Mutating a helical minibinder against a Cereibacter HIRAN domain-containing protein

The target was a HIRAN domain-containing protein from Cereibacter, possibly just one domain of it: MLDSYIASRDRFDRTALPGADAVLRLRREPERRFDPRSIRVETAAGEPLGYLPGQSTQVLAALMDAGAQAEARVVEGAAVSIYLHLA

The starting design was a 65-residue minibinder: LSRYTRRKMREYERVARGGTKRQLMRAAIEKLYLRERNRKAGATRREMRAAMRLAFALARALEAA

In silico complex, binder last:
């Protein structure tokens, strides 16, 4: 379990943060020109909430691209825990 | 850094240079979790930066695999 948070909330604040223990989807966006390692955080329904902070995503992005499964759960507010599994 | 951590970091360096894709994925996951444990245990900024450089090496090796 890794500690992280949802960044860029000011750009995605129309979707309210889910409550504690909510499961969040993590989606790779390798097509972003200035941040090819970006990982978007979404609700379970796919609504965008923000992005993981860039300094913590380089290894996680490589793992997800190699086939590892990752999910996040809300701890409180924008704070999340990230869980990794070998597929 | 503990003796355990130093041994694991040397292992990860060797894996980064020549490991299989499965070895690289396992090492990268273990490295992420070890980094969090060391941060919570009070690792210095220098120690965390050195650990980050190794994490980048593992990530680049995964991208090439």
């Amino acid at each position: 379990m890794l500690d992280s948070y949802i960044a860029s909330r000011d750009r995605f604040d129309r979707t309210a943060l889910p409550g504690a223990d909510a499961v969040l989807r993590l989606r790779r966006e390798p097509e972003r020109r200035f941040d090819p390692r970006s990982i978007r955080v979404e609700t379970a329904a796919g609504e965008p909430l923000g992005y993981l902070p860039g300094q913590s995503t380089q290894v996680l992005a490589a793992l997800m691209d190699a086939g590892a499964q990752a999910e996040a759960r809300v701890v409180e507010g924008a704070a999340v825990s990230i869980y990794l599994h070998l597929a | 850094l503990s003796r355990y951590t130093r041994r694991k970091m040397r292992e990860y360096e060797r894996v980064a240079r020549g490991g299989t894709k499965r070895q690289l994925m396992r090492a990268a996951i273990e490295k992420l979790y070890l980094r969090e444990r060391n941060r919570k245990a009070g690792a210095t900024r220098r120690e965390m930066r050195a650990a980050m450089r190794l994490a980048f090496a593992l990530a680049r090796a995964l991208e090439a695999a």

The binder lay with its second and third helices against the target. From helix 2, M25, A28, I29 and L32 covered a nonpolar patch formed by target L2, V59, L63, A66, A68 and L86, with binder K21 resting on A66. Binder Y33 hydrogen-bonded to the backbone of target M1 and L84, and binder E36 and K40 both lay near target D3, the lysine in a salt bridge. From helix 3, F56, A59 and L62 lined the target helix from Q58 to L63.

Every structure and outcome here was computed with a structure prediction model, and none was measured in an assay. Each round mutated the best design so far, the template, and was judged against it.

The first round made K31→A in helix 2. Its predicted effect on binding was strongly favorable, and it became the template. Neither side chain held a steady contact with the target, so the effect was presumably indirect, perhaps through alanine's preference for helices. Binder I29 now reached target L84, F56 reached target V59 and E63 reached target A62, while Y33 lost its hydrogen bond to target M1.

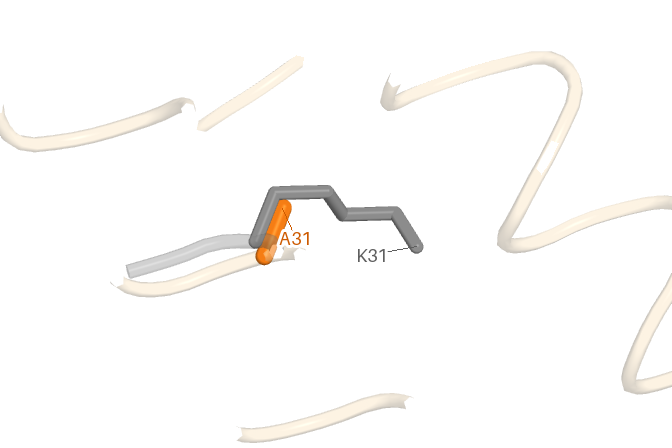
K31→A, with no target residue near enough to draw; close-ups show the old side chain in gray, the new in orange and target residues in blue. Each close-up shows one of several predicted models, with close polar atoms joined by dashes; the text counts only contacts that most of the models share.

Next came A55→L/A57→S in helix 3. Predicted engagement of the target was essentially unchanged, and the template stayed. The leucine settled against target V59, which alanine had only grazed, and position 57 remained out of contact. Binder L62 and E63 came away from target A66 and A62 respectively, possibly offsetting the new packing.

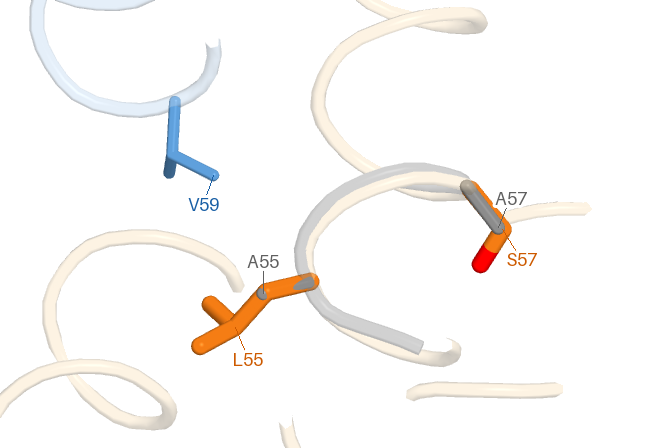
A55→L/A57→S beside target V59.

The binder bearing K21→L/M52→N was predicted to hold the target about as well as the template, and was not kept. L21 only brushed target A66, and N52 gave up methionine's contact with target Q55. Binder E36 gained a hydrogen bond to the target D3 backbone, while contacts from F56, L62 and E63 slipped, including a salt bridge to target R37. These peripheral contacts seemed to have some give.

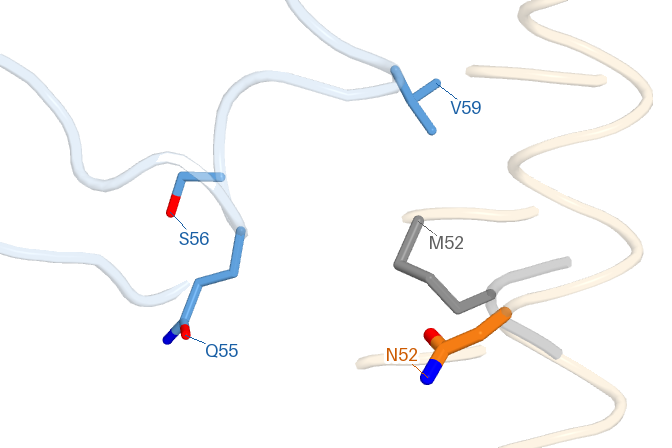
M52→N near target Q55, S56 and V59.

R26→Q/M52→F reduced predicted binding. Position 26 skimmed target L86 before and after, whereas the phenylalanine leaned on target Q58 in place of Q55. Binder M25 lost target L63 and F56 lost target V59. The ring may have nudged the helices off the nonpolar patch, though its effect was not separated from that of the glutamine.

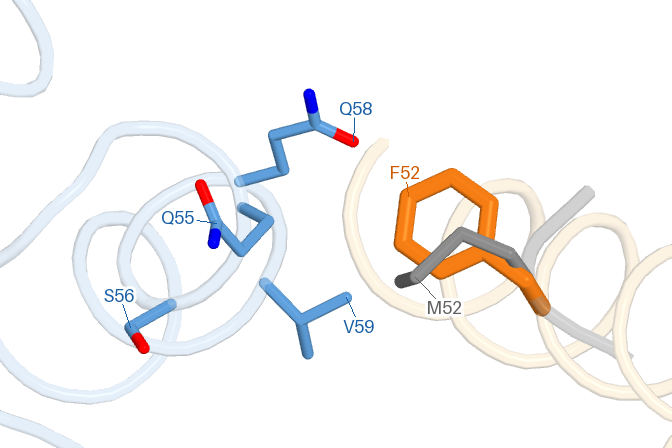
M52→F with target Q55, S56, Q58 and V59.

For I29→K/L62→F, the computed effect was severely unfavorable, and the model could no longer place the binder reliably. I29 had nestled among target L63, L84 and L86, where a charged amine would probably be costly to bury. The phenylalanine could also have crowded the spot where binder L62 met target A62, L63 and A66.

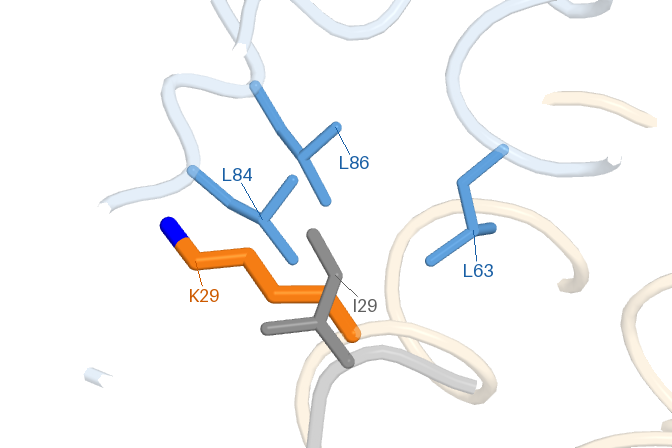
I29→K among target L63, L84 and L86.

The following round combined K21→F/R22→Q/R26→Y/E36→L. The outcome was a large loss of predicted engagement, with no trustworthy bound structure. In the template, K21 touched target A66, both arginines grazed target L86, and E36 lay against target D3. Leucine removed a like-charge pairing but offered the aspartate no polar partner, and the helix also lost a run of positive charges. The cause could not be singled out.

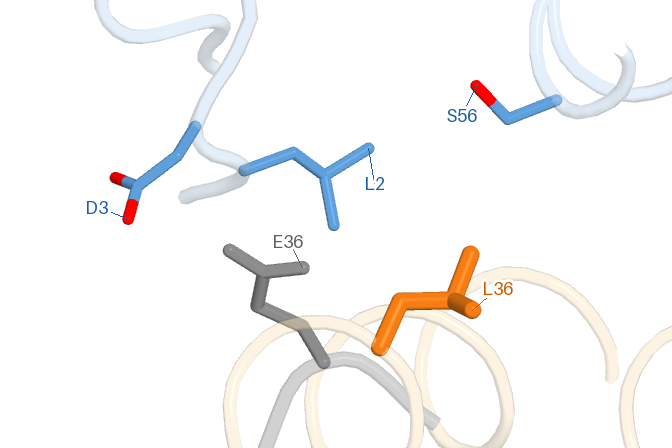
E36→L near target L2, D3 and S56, with the variant laid onto the earlier design's pose.

With M25→V/Y33→S/M52→H/F56→N, the binder was expected to grip far less well than the template. Valine kept target L63 and L86 but fell short of A66, G67 and A68, which methionine had spanned. Serine abandoned the tyrosine's contacts with target M1 and L2, and asparagine scarcely reached target Q58 and V59, where phenylalanine had packed. H52 traded target Q55 for a hydrogen bond to Q58, apparently too little to repay so much lost surface.

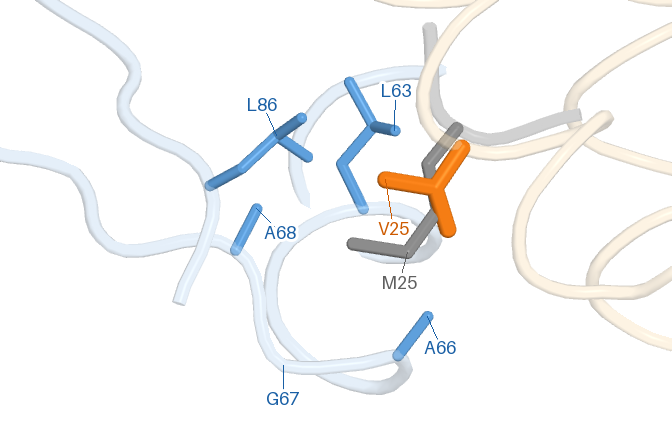
M25→V facing target L63, A66, G67, A68 and L86.

The M25→Q/I29→A/E36→M/L62→F variant sharply reduced modelled binding and left the binding mode uncertain. It put an amide where M25 had covered the nonpolar patch, shrank the side chain among target L63, L84 and L86, removed the acid beside target D3 and again enlarged position 62. Poorer nonpolar packing was a plausible explanation, but no single mutation could be blamed.

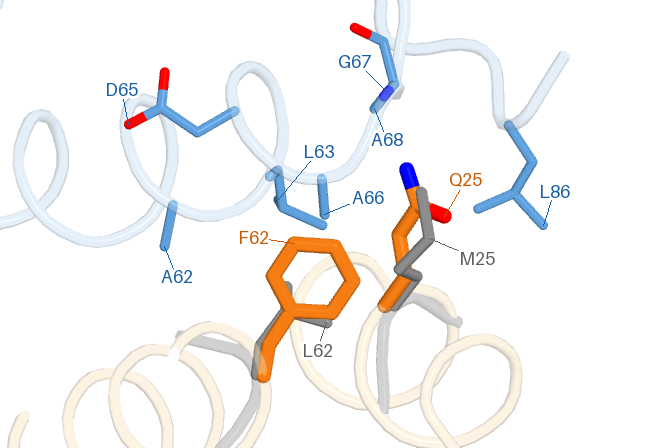
M25→Q/L62→F near target A62, L63, A66 and L86, with the variant laid onto the earlier design's pose.

T20→S, in the loop before helix 2, had no appreciable predicted effect, and the template was retained. Neither residue made lasting contact with the target, consistent with the lost methyl group mattering little.

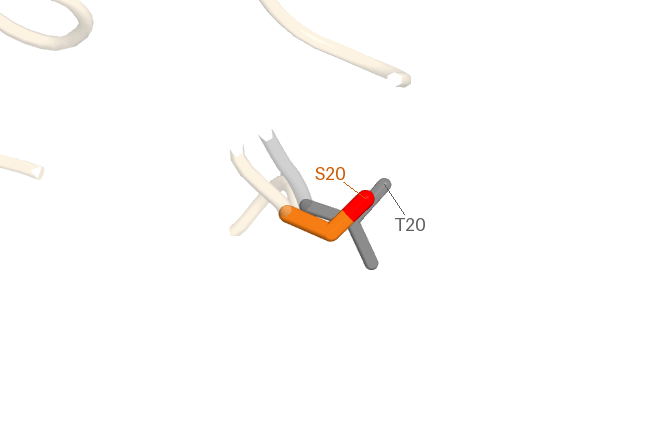
T20→S, with no target residue close enough to be drawn.

The outcome of M25→F/F56→M was a steep drop in predicted engagement. F25 still covered target A66, G67, A68 and L86 but missed L63, and M56 kept target Q58 and V59 but missed Q55. Binder K21, I29 and L62 also came off target A66, L84 and A62, respectively. Since the swap preserved overall composition, shape probably mattered: a rigid ring may not follow this surface as methionine can.

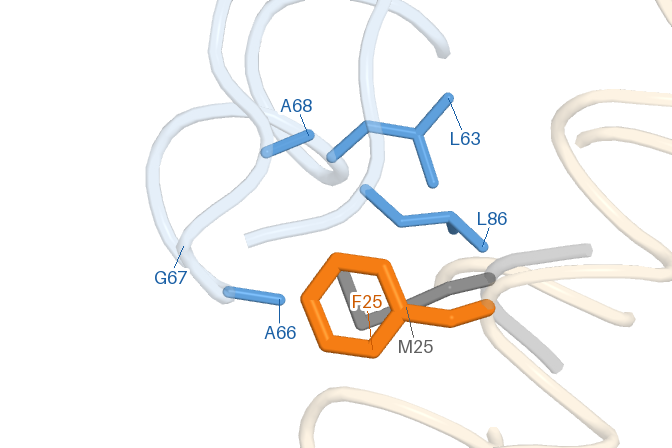
M25→F against target L63, A66, G67, A68 and L86.

The binder carrying K21→R/L32→Y/R39→F/F56→R was predicted to bind much worse than the template, and no dependable complex emerged. L32 had fitted between target L2 and V59, perhaps too snugly for tyrosine. F56 had lain along target Q55, Q58 and V59, a partly nonpolar surface that arginine may suit poorly. The other mutations fell at the edges, near target A66 and D3.

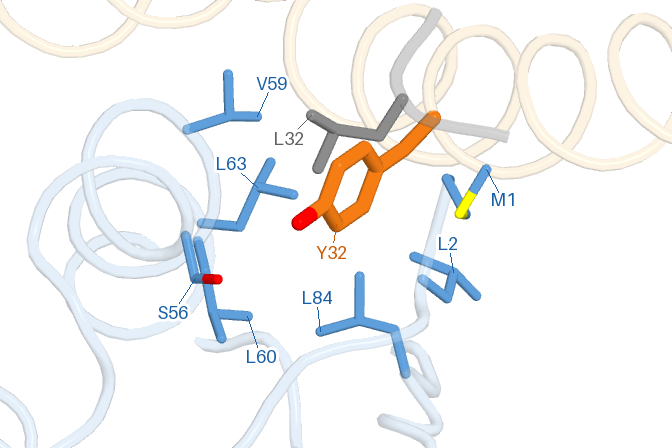
L32→Y surrounded by target L2, V59, L60, L63 and L84.

E36→D/M52→R lowered computed binding. The shorter acid touched target L2 but still held its negative charge near target D3. Arginine left target Q55 and merely grazed Q58, and binder F56 lost target V59. That last contact had also gone with K21→L/M52→N at no clear cost, so the contacts did not fully explain the decline.

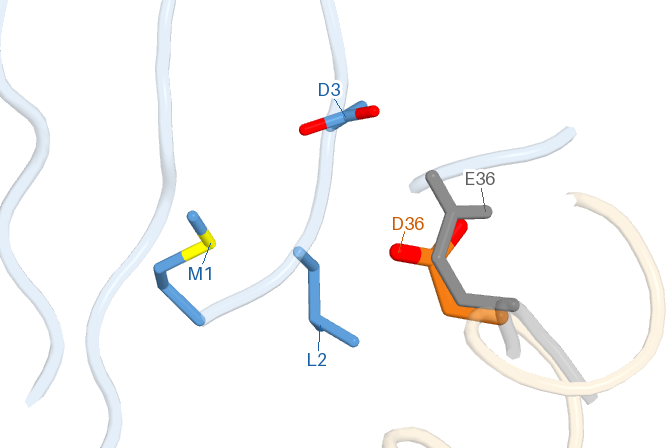
E36→D beside target M1, L2 and D3.

The predicted effect of A28→M/L32→F/E36→H/M52→A was heavily unfavorable, and the binder's placement became unreliable. Position 28 had faced target L63, and position 32, a helical turn away, had faced target L2 and V59. Enlarging both may have propped the helix off the surface, although the replacements beside target D3 and Q55 could have contributed.

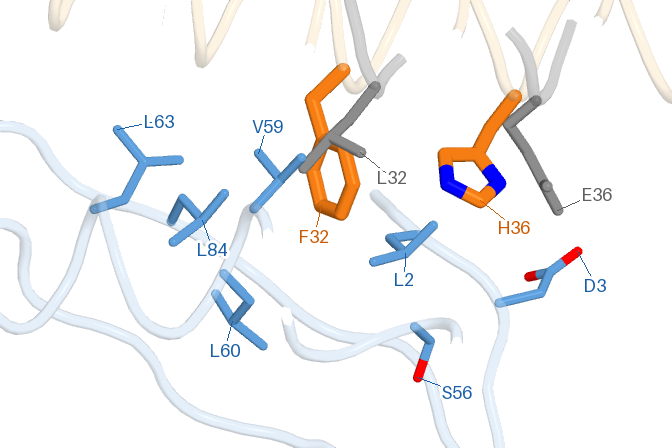
L32→F/E36→H with target L2, D3, V59 and L63.

A55→L was then tried alone. Predicted engagement hardly moved, and the template stayed. Leucine again packed against target V59, and binder R26 closed on target L86, but L62 and E63 again released target A66 and A62. The leucine thus seemed to redistribute contacts without a net benefit.

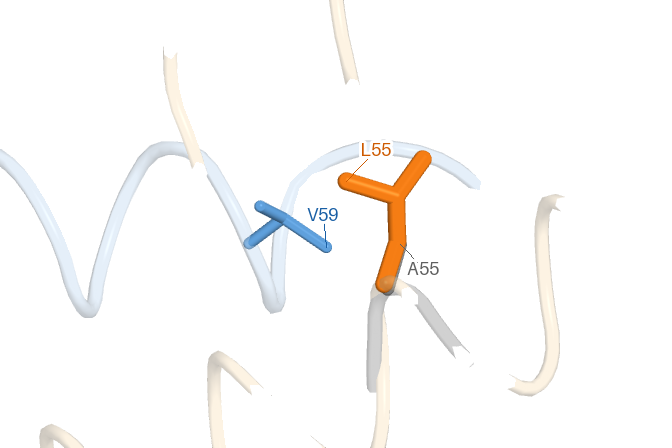
A55→L next to target V59.

With R22→P/E36→I/A59→P/L62→M, the binder was expected to hold far more weakly than the template, and the model found no convincing arrangement. Proline lacks the amide hydrogen that helical hydrogen bonding needs, and one entered each interface helix, including where binder A59 had pressed on target V59. Distorted helices were a likely cause, though the side chains facing target D3 and L63 changed too.

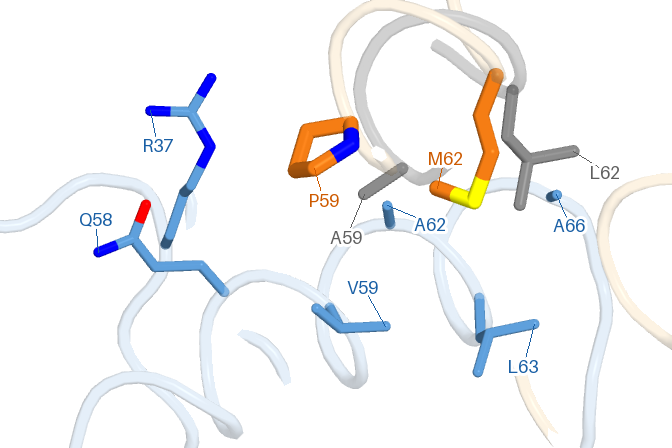
L62→M/A59→P near target V59, A62, L63 and A66, with the variant laid onto the earlier design's pose.

The A28→T/R45→E/A55→L/A65→Q variant improved predicted binding and became the template. Threonine kept alanine's contact with target L63, and L55 packed on target V59, with the same losses at binder L62 and E63 as before. E45 and Q65, like their predecessors, made no steady contact. Binder E36 gained packing against target L2 and a hydrogen bond to the D3 backbone. Since A55→L alone had been neutral, the gain presumably needed at least one of its companions.

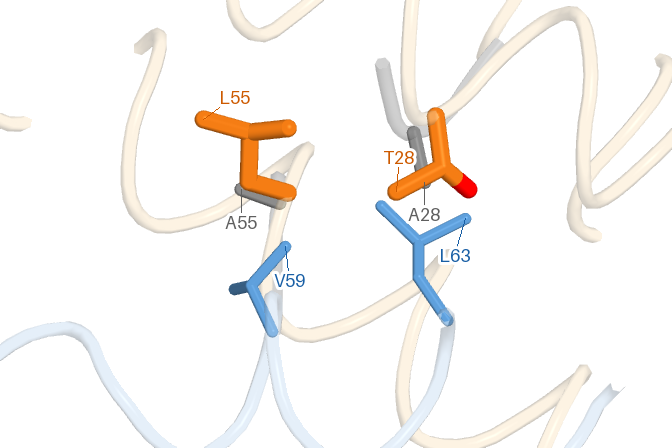
A28→T/A55→L facing target V59 and L63.

L1→M/E36→R had a favorable predicted effect on this new template and was carried forward. Binder position 1 stayed clear of the target. At position 36, an acid beside target D3 gave way to an arginine that formed a salt bridge with it, packed along target M1, L2 and D3, and hydrogen-bonded to the backbone of M1 instead of D3. Binder R39 lost its own bridge to D3, while K21 gained a hydrogen bond to the target A66 backbone. Turning repulsion into attraction was the likeliest explanation, although E36→R was never tested alone.

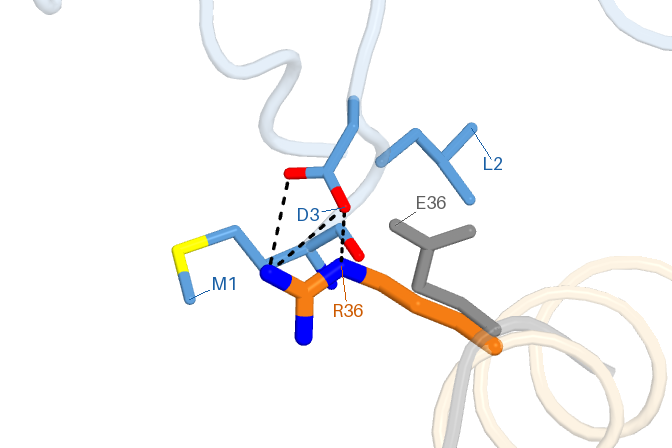
E36→R with target M1, L2 and D3.

That variant was the best overall, with a confidently modelled interface and predicted binding far above the start. It carried L1→M/A28→T/K31→A/E36→R/R45→E/A55→L/A65→Q: MSRYTRRKMREYERVARGGTKRQLMRATIEALYLRRRNRKAGATEREMRAAMRLLFALARALEAQ

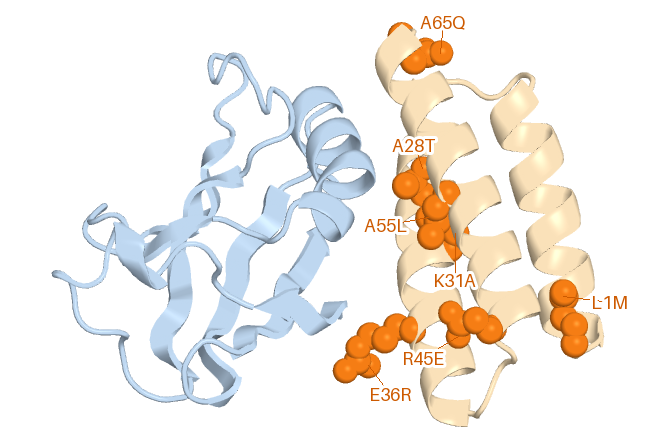
The final complex, with the target in pale blue, the binder in pale orange and side chains that differ from the start as orange spheres.

Taken together, the predictions favored a closely fitted nonpolar core on the binder: flexible M25 across target L63, A66, G67, A68 and L86, branched I29 among target L63, L84 and L86, and L32 between target L2 and V59. Along the target helix they favored aromatic F56, small A59 and aliphatic L62, with alanine or threonine at 28. At the rim, the best design used Y33 to hydrogen-bond to the target backbone, and R36 and K40 to pair with target D3. Alanine was preferred to lysine at binder position 31, despite making no steady contact. Variants with charged, polar or much smaller side chains in the core, rings at 25, 32 or 62, or prolines in the interface helices all fared poorly in prediction, though those warnings rest on mutations made in combination.